# Redesigning an antibody Fv against a Thermoplasma ArsR-related protein

The target is an ArsR-related transcription regulator from Thermoplasma.

Target sequence: MSHYISIMESSCKVIKLRSPDLSDYEDREKIVESLASKVRLAILDLMVEYGEVCTCELVPALGLSQPTITIHLSKLYEAGIIEKREVKKFTFYHINPRYSGIVESVLRLR

Starting Fv, numbered sequentially along each chain: VH: EVQLQESGTELVKPGASVKISCKASGYTFTVAYMHWVKQRPEQGLEWIGYISTFDGKTKYNEKFKVKATLTADQSSSTAYMQLNSLTSEDSAVYFCKRAGYTPSQGEYWGQGTTLTVSS VL: DIELTQSPSSLSASLGGKVTITCKASQDIIMNVGWYQHKPGKGPRLLIHYAAILQPGIPSRFRGSGSGRDYSFSISNLEGGDIATYYCLQRYDGYTFGGGTKLEIK

Modelled complex:
């Protein structure tokens, strides 16, 4: 890798690439960041298995505290990866079908 | 739209084996949990097991652990259930099933495969 | 394995009436119970999950309740379209169906 820098200093003509506007990637960054957690991937895999899940079910399934589960669900929800519905005293979460493709792709990683 | 298309009606002899297929169409096969359910008129519904279509891991109802073998083929988007050592008790309708992504989608069920075991 | 004892095995009721079906688990299943409707020639249809939570599009005349080991399912204002076999399902540890209840409406 230092070989690349050395080439630029001695004989390389600078190739001008287009200058991307990084703000175009902020929403994508939030989506990808929301998926970067083994806990959140496990939550999504449970949603694939069961359709929709509530916090009450996730606590014993993952062995994590309810506040911890809520933080993870909030990260997925704020990124738009999951949707929720409130029924009586429960909140149920499910995969947003708009993002089912990326969720499937990430869960397929080997 | 997700559809689960099962193999057609099967007529087989006692002692034989049969392999029932469930072909998924749509963008859902590779990370699904495909369940199999047995339905008999007088005994109702029985859960057989599931297979993860990603890694092939299975969970079986203990009653069916020897009778049934679940497999999946990602390249053809098809899940399979093999039933061994068939008897008249295996005559049933067999459904494949998976969860939908949203509550409004509910569950996706195959049309059912009728298996008749007769001498 | 967790057993579900569903009662009764059959019911006969009048249009506009109410029926109640019970499901008793062999151990505490912490609300992990669903209720299915199964009509001949169709796949089973999930009506209620987590003991009391209606699926979208299911009329509120279908109700579930219970906790621990004891769960109930009721249908009020019975309609001809409610003729079916009904099953409870536990998903607390593995999956187990109840024995089913055949509902006829006279």
């Amino acid at each position: 890798m230092s070989h690349y820098i050395s080439i630029m200093e001695s004989s390389c003509k600078v190739i001008k690439l287009r200058s991307p506007d990084l703000s175009d990637y902020e929403d994508r960054e939030k989506i990808v960041e929301s998926l970067a957690s083994k806990v959140r991937l496990a939550i999504l895999d449970l949603m694939v298995e069961y359709g929709e899940v509530c916090t009450c079910e996730l606590v014993p399934a993952l062995g994590l505290s309810q506040p911890t589960i809520t933080i993870h669900l909030s990260k997925l929800y704020e990124a738009g990866i999951i949707e929720k519905r409130e029924v009586k005293k429960f909140t149920f979460y499910h995969i947003n079908p708009r993002y089912s493709g990326i969720v499937e792709s990430v869960l397929r990683l080997r | 739209e997700v559809q689960l298309q099962e193999s057609g009606t099967e007529l087989v002899k006692p002692g034989a084996s049969v392999k029932i297929s469930c072909k998924a169409s749509g963008y859902t096969f590779t990370v699904a949990y495909m369940h199999w359910v047995k339905q008999r008129p007088e005994q109702g519904l029985e859960w057989i097991g599931y297979i993860s279509t990603f890694d092939g891991k299975t969970k079986y109802n203990e009653k069916f652990k020897v009778k049934a073998t679940l497999t999946a083929d990602q390249s053809s988007s098809t899940a399979y259930m093999q039933l061994n050592s068939l008897t008249s008790e295996d005559s049933a309708v067999y459904f494949c099933k998976r969860a939908g992504y949203t509550p409004s989608q509910g569950e996706y069920w195959g049309q059912g495969t009728t298996l008749t075991v007769s001498s | 394995d967790i057993e579900l004892t569903q009662s009764p095995s059959s019911l006969s009721a009048s249009l506009g009436g109410k029926v109640t079906i019970t499901c008793k688990a062999s151990q505490d299943i912490i609300m992990n119970v669903g209720w299915y409707q199964h009509k001949p020639g169709k796949g089973p249809r999930l009506l209620i999950h987590y003991a009391a939570i209606l699926q979208p599009g299911i009329p509120s005349r279908f109700r579930g309740s219970g906790s621990g080991r004891d769960y109930s399912f009721s249908i009020s204002n019975l309609e001809g379209g409610d003729i079916a076999t009904y099953y409870c399902l536990q998903r607390y540890d593995g999956y187990t169906f109840g024995g089913g209840t055949k509902l006829e409406i006279k």

All structures here are modeled, so every effect on binding is a prediction and not a measurement.

## Step 1: Heavy-chain Y27->H

Swapping heavy-chain Y27->H in CDR-H1 gives a design that ranks better than the start. Neither side chain keeps a steady contact with the target, so any effect is probably indirect. Heavy-chain V31 picks up target V48, while heavy-chain F54 trades target R108 for D45 and L107. The smaller ring may let the loops settle differently, though the contacts do not show how. This design becomes the incumbent.

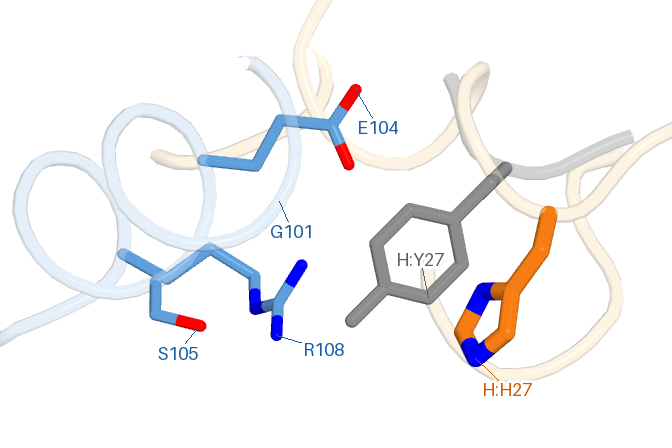
Heavy-chain Y27->H, with the old side chain in gray, the new one in orange, and target G101, E104, S105 and R108 in blue. Each close-up shows one of several predicted models, with close polar atoms joined by dashes; the text follows the consensus of the predictions, so the two can differ.

## Step 2: Heavy-chain Y33->N and light-chain P56->V

With heavy-chain Y33->N in CDR-H1 and light-chain P56->V in CDR-L2, the design is far less likely to bind, by the model. It cannot be placed reliably on the target. In the incumbent, heavy-chain Y33 hydrogen-bonds to target D45 and lies against D45, V48 and E49, and light-chain P56 rests on target R85. Asparagine is polar but lacks tyrosine's reach and broad face. Either swap could be responsible, and both are dropped.

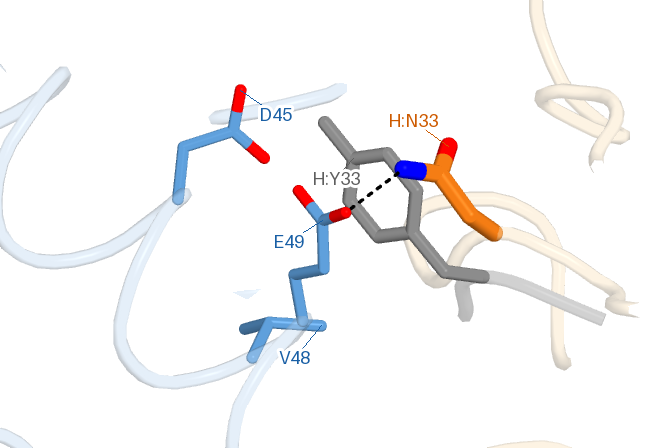
Heavy-chain Y33->N, shown with target D45, V48 and E49.

## Step 3: Heavy-chain Y33->V

On its own, heavy-chain Y33->V ranks far worse, again without a dependable placement. Valine cannot hydrogen-bond to target D45 through its side chain and covers much less of that helix. Since neither a small polar nor a small nonpolar replacement holds up, the site seems to want tyrosine's combination of ring and hydroxyl. Y33 stays.

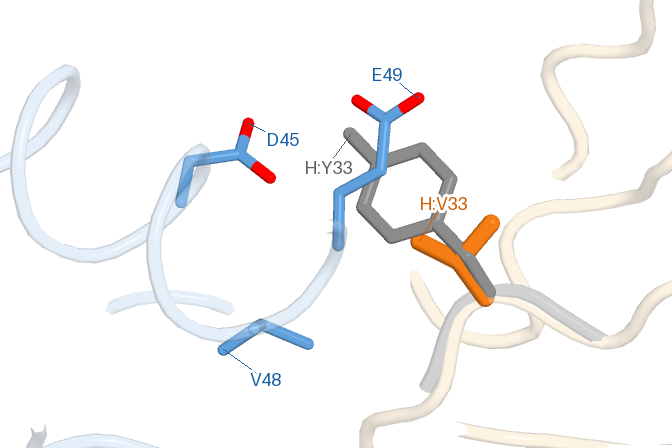
Heavy-chain Y33->V laid onto the earlier design's pose, with target D45, V48 and E49.

## Step 4: Light-chain L54->I

Light-chain L54->I, in CDR-L2, comes out about level in the prediction. The leucine's backbone hydrogen-bonds to target R85, whereas the isoleucine only grazes that residue. The side chains are alike in size and character, and the lost bond apparently matters little here. The incumbent is retained.

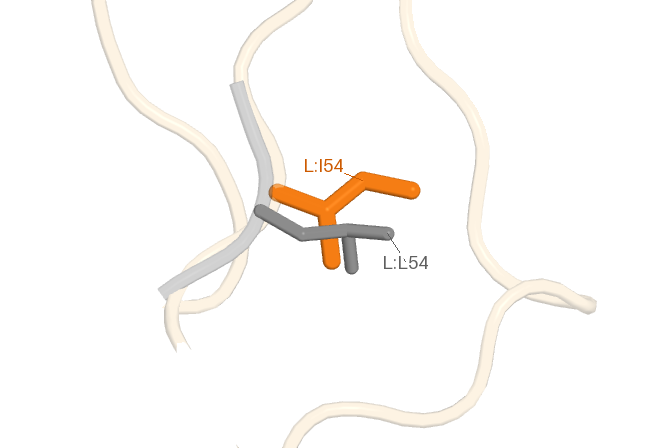
Light-chain L54->I, with no target residue near enough to be drawn.

## Step 5: Heavy-chain P103->R and light-chain A52->D

Pairing heavy-chain P103->R in CDR-H3 with light-chain A52->D in CDR-L2 underperforms in silico. The proline nestles against target E52, R85 and H94, but the arginine keeps only R85, itself positively charged. The aspartate preserves the backbone hydrogen bond to target K88 without adding a salt bridge.

Heavy-chain T102 also loses target H94, and light-chain L54 and P56 lose R85, although heavy-chain A99 gains target Y50. Proline's compact, rigid ring may help seat this region, but the swaps cannot be judged separately. Neither is kept.

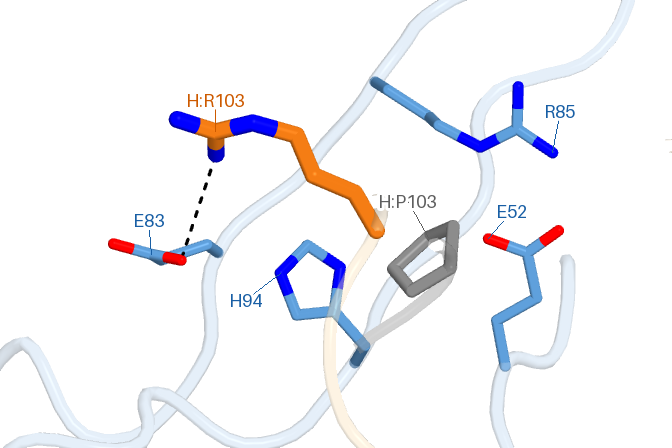
Heavy-chain P103->R, shown with target E52, E83, R85 and H94.

## Step 6: Heavy-chain A99->G and light-chain R91->Y

The design with heavy-chain A99->G in CDR-H3 and light-chain R91->Y in CDR-L3 falls far behind in the prediction. No trustworthy complex emerges. In the incumbent, light-chain R91 lies on target Y50 and forms a salt bridge with E57, while heavy-chain A99 just brushes the target from V48 to G51. Tyrosine cannot supply the positive charge, and glycine may loosen CDR-H3. Both explanations are plausible, and the pair is discarded.

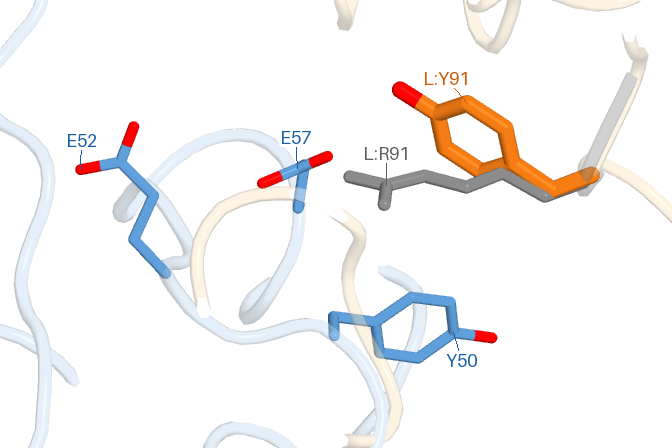
Light-chain R91->Y laid onto the earlier design's pose, with target Y50, E52 and E57.

## Step 7: Light-chain A52->E and L54->W

Together, light-chain A52->E and L54->W in CDR-L2 outperform the incumbent in silico. Both positions keep their backbone hydrogen bonds, to target K88 and R85 respectively. The glutamate adds a salt bridge to K88, and the tryptophan leans against that same loop residue.

Lysine offers a charged tip and a nonpolar stem, which suits an acid and a ring side by side. Glutamate's extra length may explain why it makes the bridge that aspartate missed in step 5. The credit belongs to the pair, and both swaps enter the incumbent.

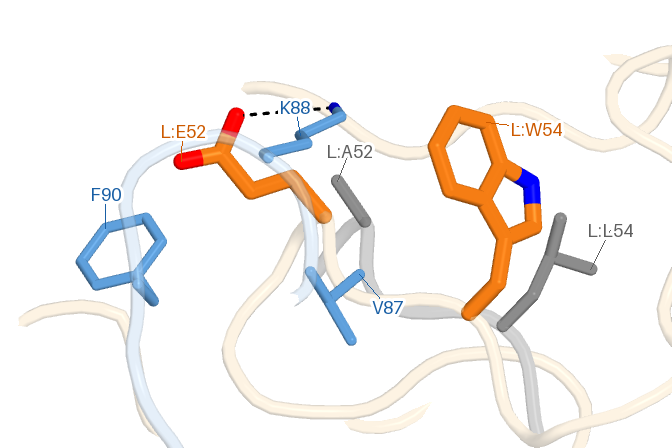
Light-chain L54->W and A52->E, shown with target V87, K88 and F90.

## Step 8: Light-chain Q55->E

Next door in CDR-L2, light-chain Q55->E ranks worse. The neutral glutamine sits at the fringe of target E52 and R85, and glutamate brings a negative charge close to target E52. Because the shape hardly changes, repulsion is the likely cause. A hydrogen bond that the incumbent makes from heavy-chain T30 to target E104 also disappears. Q55 stays.

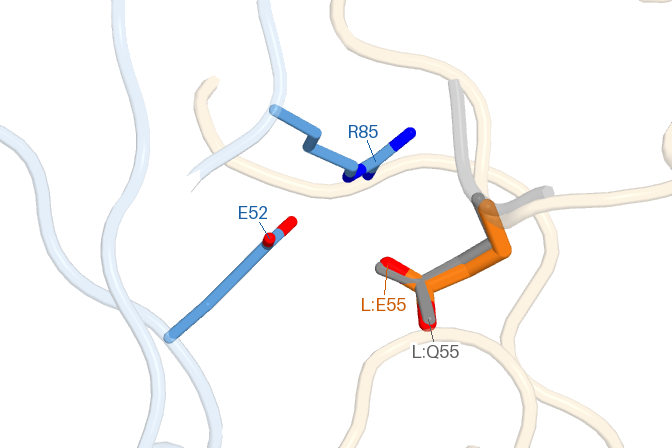
Light-chain Q55->E, shown with target E52 and R85.

## Step 9: Heavy-chain Y101->I and light-chain E52->W

Combining heavy-chain Y101->I in CDR-H3 with light-chain E52->W in CDR-L2 leaves the design much less likely to bind, by the model. The tyrosine spans target I95, S100 and E104 and hydrogen-bonds to E104, whereas isoleucine touches only I95 and P97. The tryptophan meets target F90 but gives up both the salt bridge and the backbone bond to K88.

Heavy-chain F29 gains target V48, S100 and V103, yet the added nonpolar contact apparently cannot make up for the lost polar links. The incumbent stands.

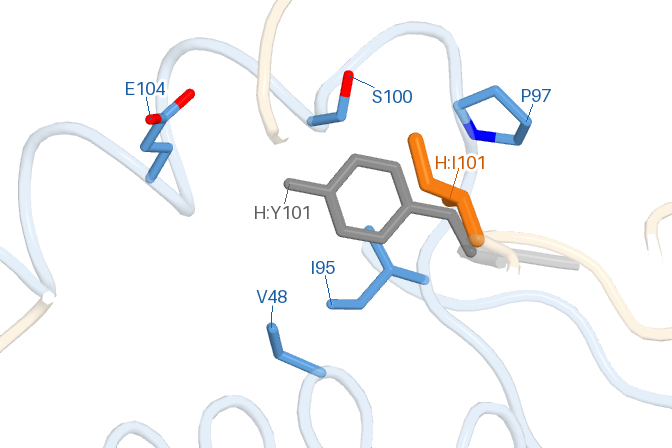
Heavy-chain Y101->I, shown with target V48, I95, P97, S100 and E104.

## Step 10: Heavy-chain S52->R and light-chain N32->L

Heavy-chain S52->R in CDR-H2 plus light-chain N32->L in CDR-L1 comes out ahead in the prediction. The serine has no stable partner, but arginine reaches target D45 and forms a salt bridge. An unfavorable approach between heavy-chain D55 and that same acid also goes away. The leucine settles against target E57, which asparagine only skims.

Light-chain I30 and Y95 gain contact with target P60 and Y50 respectively, while heavy-chain F54 eases off L107. Better charge matching and a closer fit may both contribute. The two swaps are carried forward.

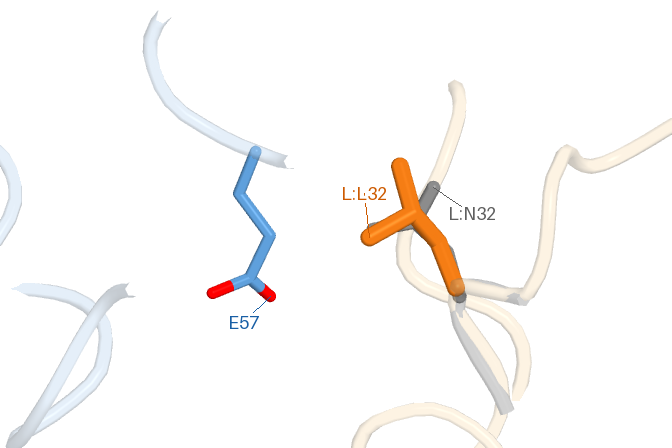
Light-chain N32->L, shown with target E57.

## Step 11: Heavy-chain V31->F and F54->M

The variant carrying heavy-chain V31->F in CDR-H1 and F54->M in CDR-H2 ranks worse. Like the valine, the new phenylalanine touches target V48, E104 and L107, but it exchanges R108 for I95 and V103. Methionine rests on target L107, where F54 makes only glancing contact.

Meanwhile, heavy-chain Y101 loses target I95 and E104, including its hydrogen bond. The larger ring at position 31 may crowd it out, though the methionine's part is unresolved. Both swaps are dropped.

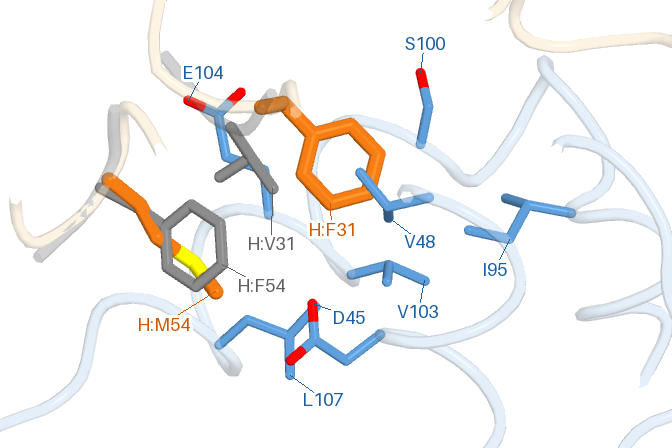
Heavy-chain V31->F and F54->M, shown with target D45, V48, I95, S100, V103, E104 and L107.

## Step 12: Heavy-chain R52->T and light-chain I53->A

The prediction puts heavy-chain R52->T in CDR-H2, with light-chain I53->A in CDR-L2, behind the incumbent. Short, neutral threonine loses the salt bridge to target D45. Isoleucine covers the nonpolar strand residues V87, F90 and F92 of the target, while alanine reaches only F92. Light-chain E52 gains target F90, but this seems poor compensation for the two losses. Neither swap is adopted.

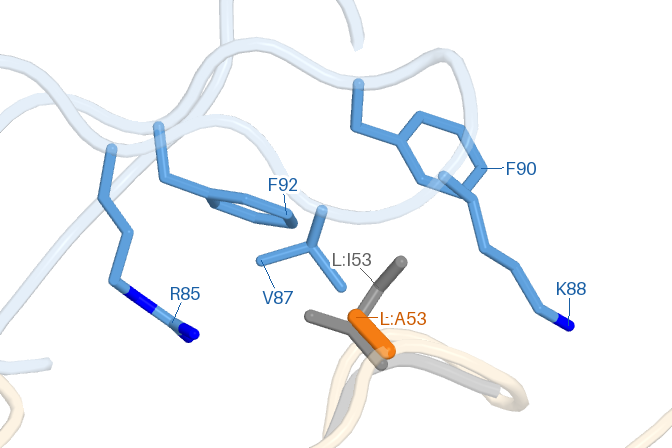
Light-chain I53->A, shown with target R85, V87, K88, F90 and F92.

## Step 13: Heavy-chain R52->L

Heavy-chain R52->L alone underperforms by a wide margin in silico. The salt bridge to target D45 is gone, leucine finds no lasting partner, and heavy-chain V31 loses target V48. Heavy-chain F54 and D55 engage target R110 instead, through nonpolar contact and a salt bridge respectively.

This single swap supports the value of arginine here. Serine and threonine also lack the bridge, however, so the contacts do not fully explain the size of the drop. R52 stays.

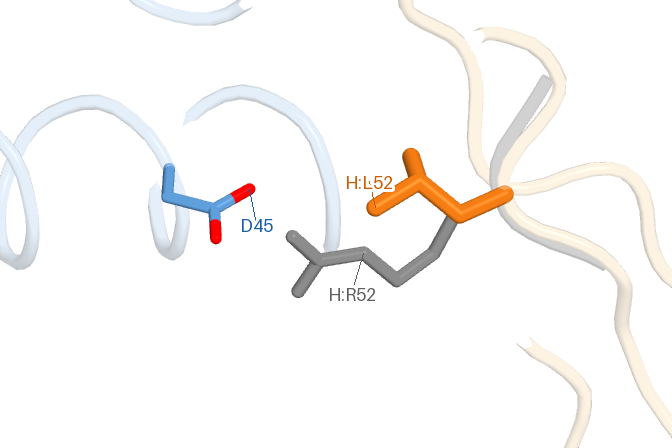
Heavy-chain R52->L, shown with target D45.

## Step 14: Heavy-chain R52->L and S104->L

When heavy-chain R52->L is joined by heavy-chain S104->L in CDR-H3, the design again ranks far worse than the incumbent. The bridge to target D45 and the contact between heavy-chain V31 and target V48 are lost as before. Neither serine nor leucine at position 104 engages the target consistently, so R52->L probably accounts for the result. The incumbent is unchanged.

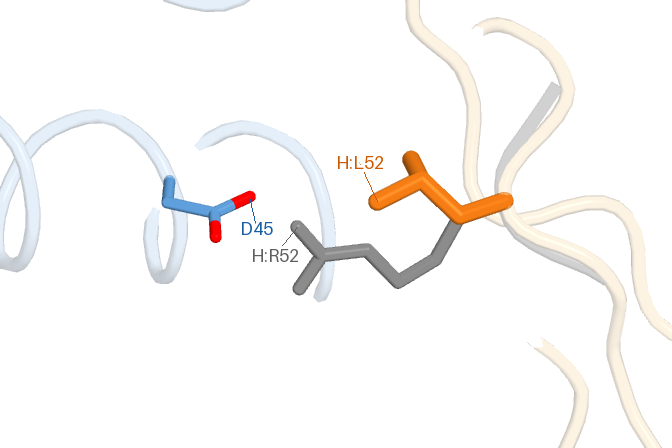
Heavy-chain R52->L in the double variant, shown with target D45.

## Step 15: Heavy-chain F54->L

By the model, heavy-chain F54->L in CDR-H2 makes the Fv less likely to bind. Phenylalanine only lightly touches target D45, L107 and R108, while leucine lies against R108 and makes a backbone hydrogen bond to R110. These added contacts do not explain the setback. F54 is kept.

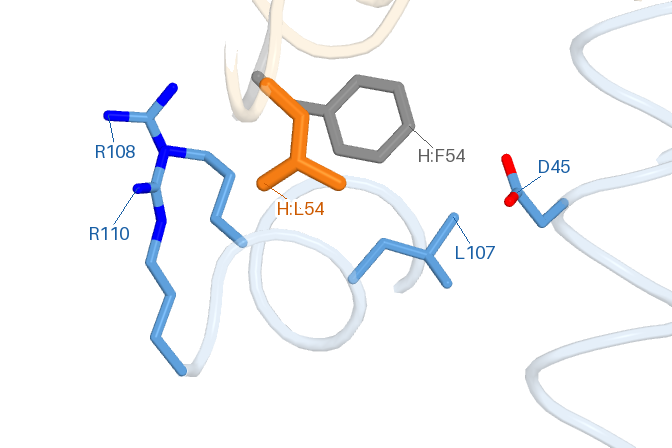
Heavy-chain F54->L, shown with target D45, L107, R108 and R110.

## The final design

The best design is the one from step 10, which ranks far better than the start and has a confidently modeled interface. It carries heavy-chain Y27->H and S52->R, and light-chain N32->L, A52->E and L54->W. One possible strain remains, as light-chain framework R63 sits near the like charge of target K88.

Final Fv: VH: EVQLQESGTELVKPGASVKISCKASGHTFTVAYMHWVKQRPEQGLEWIGYIRTFDGKTKYNEKFKVKATLTADQSSSTAYMQLNSLTSEDSAVYFCKRAGYTPSQGEYWGQGTTLTVSS VL: DIELTQSPSSLSASLGGKVTITCKASQDIIMLVGWYQHKPGKGPRLLIHYAEIWQPGIPSRFRGSGSGRDYSFSISNLEGGDIATYYCLQRYDGYTFGGGTKLEIK

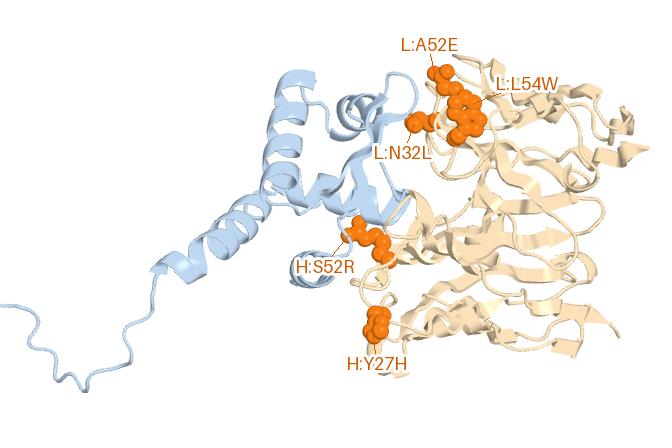
The whole final complex, with the target in pale blue, the Fv in pale orange and the side chains that differ from the start as orange spheres.

## What this target wants from a binder

At the target helix bearing D45, V48 and E49, the predictions favor a tyrosine at heavy-chain 33 and a long, positive side chain at heavy-chain 52. These have the clearest support from single swaps, along with neutral glutamine at light-chain 55, phenylalanine at heavy-chain 54 and histidine at heavy-chain 27.

The other preferences are inferred from paired swaps and contacts. Around target I95 and E104, the model favors heavy-chain Y101 with a compact V31 beside it, and it favors heavy-chain P103 against target E52, R85 and H94. Target E57 suits the charge of light-chain R91 and the nonpolar side chain of L32. Light-chain Y50 and I53 cover the target's F90 and F92, while its K88 suits an acid at light-chain 52 and a large ring at 54.

The predictions argue against shrinking the heavy-chain tyrosines at 33 and 101, removing either salt-bridging arginine, or placing an acid near target E52. They also disfavor bulk that gains nonpolar contact at the expense of an existing hydrogen bond or salt bridge.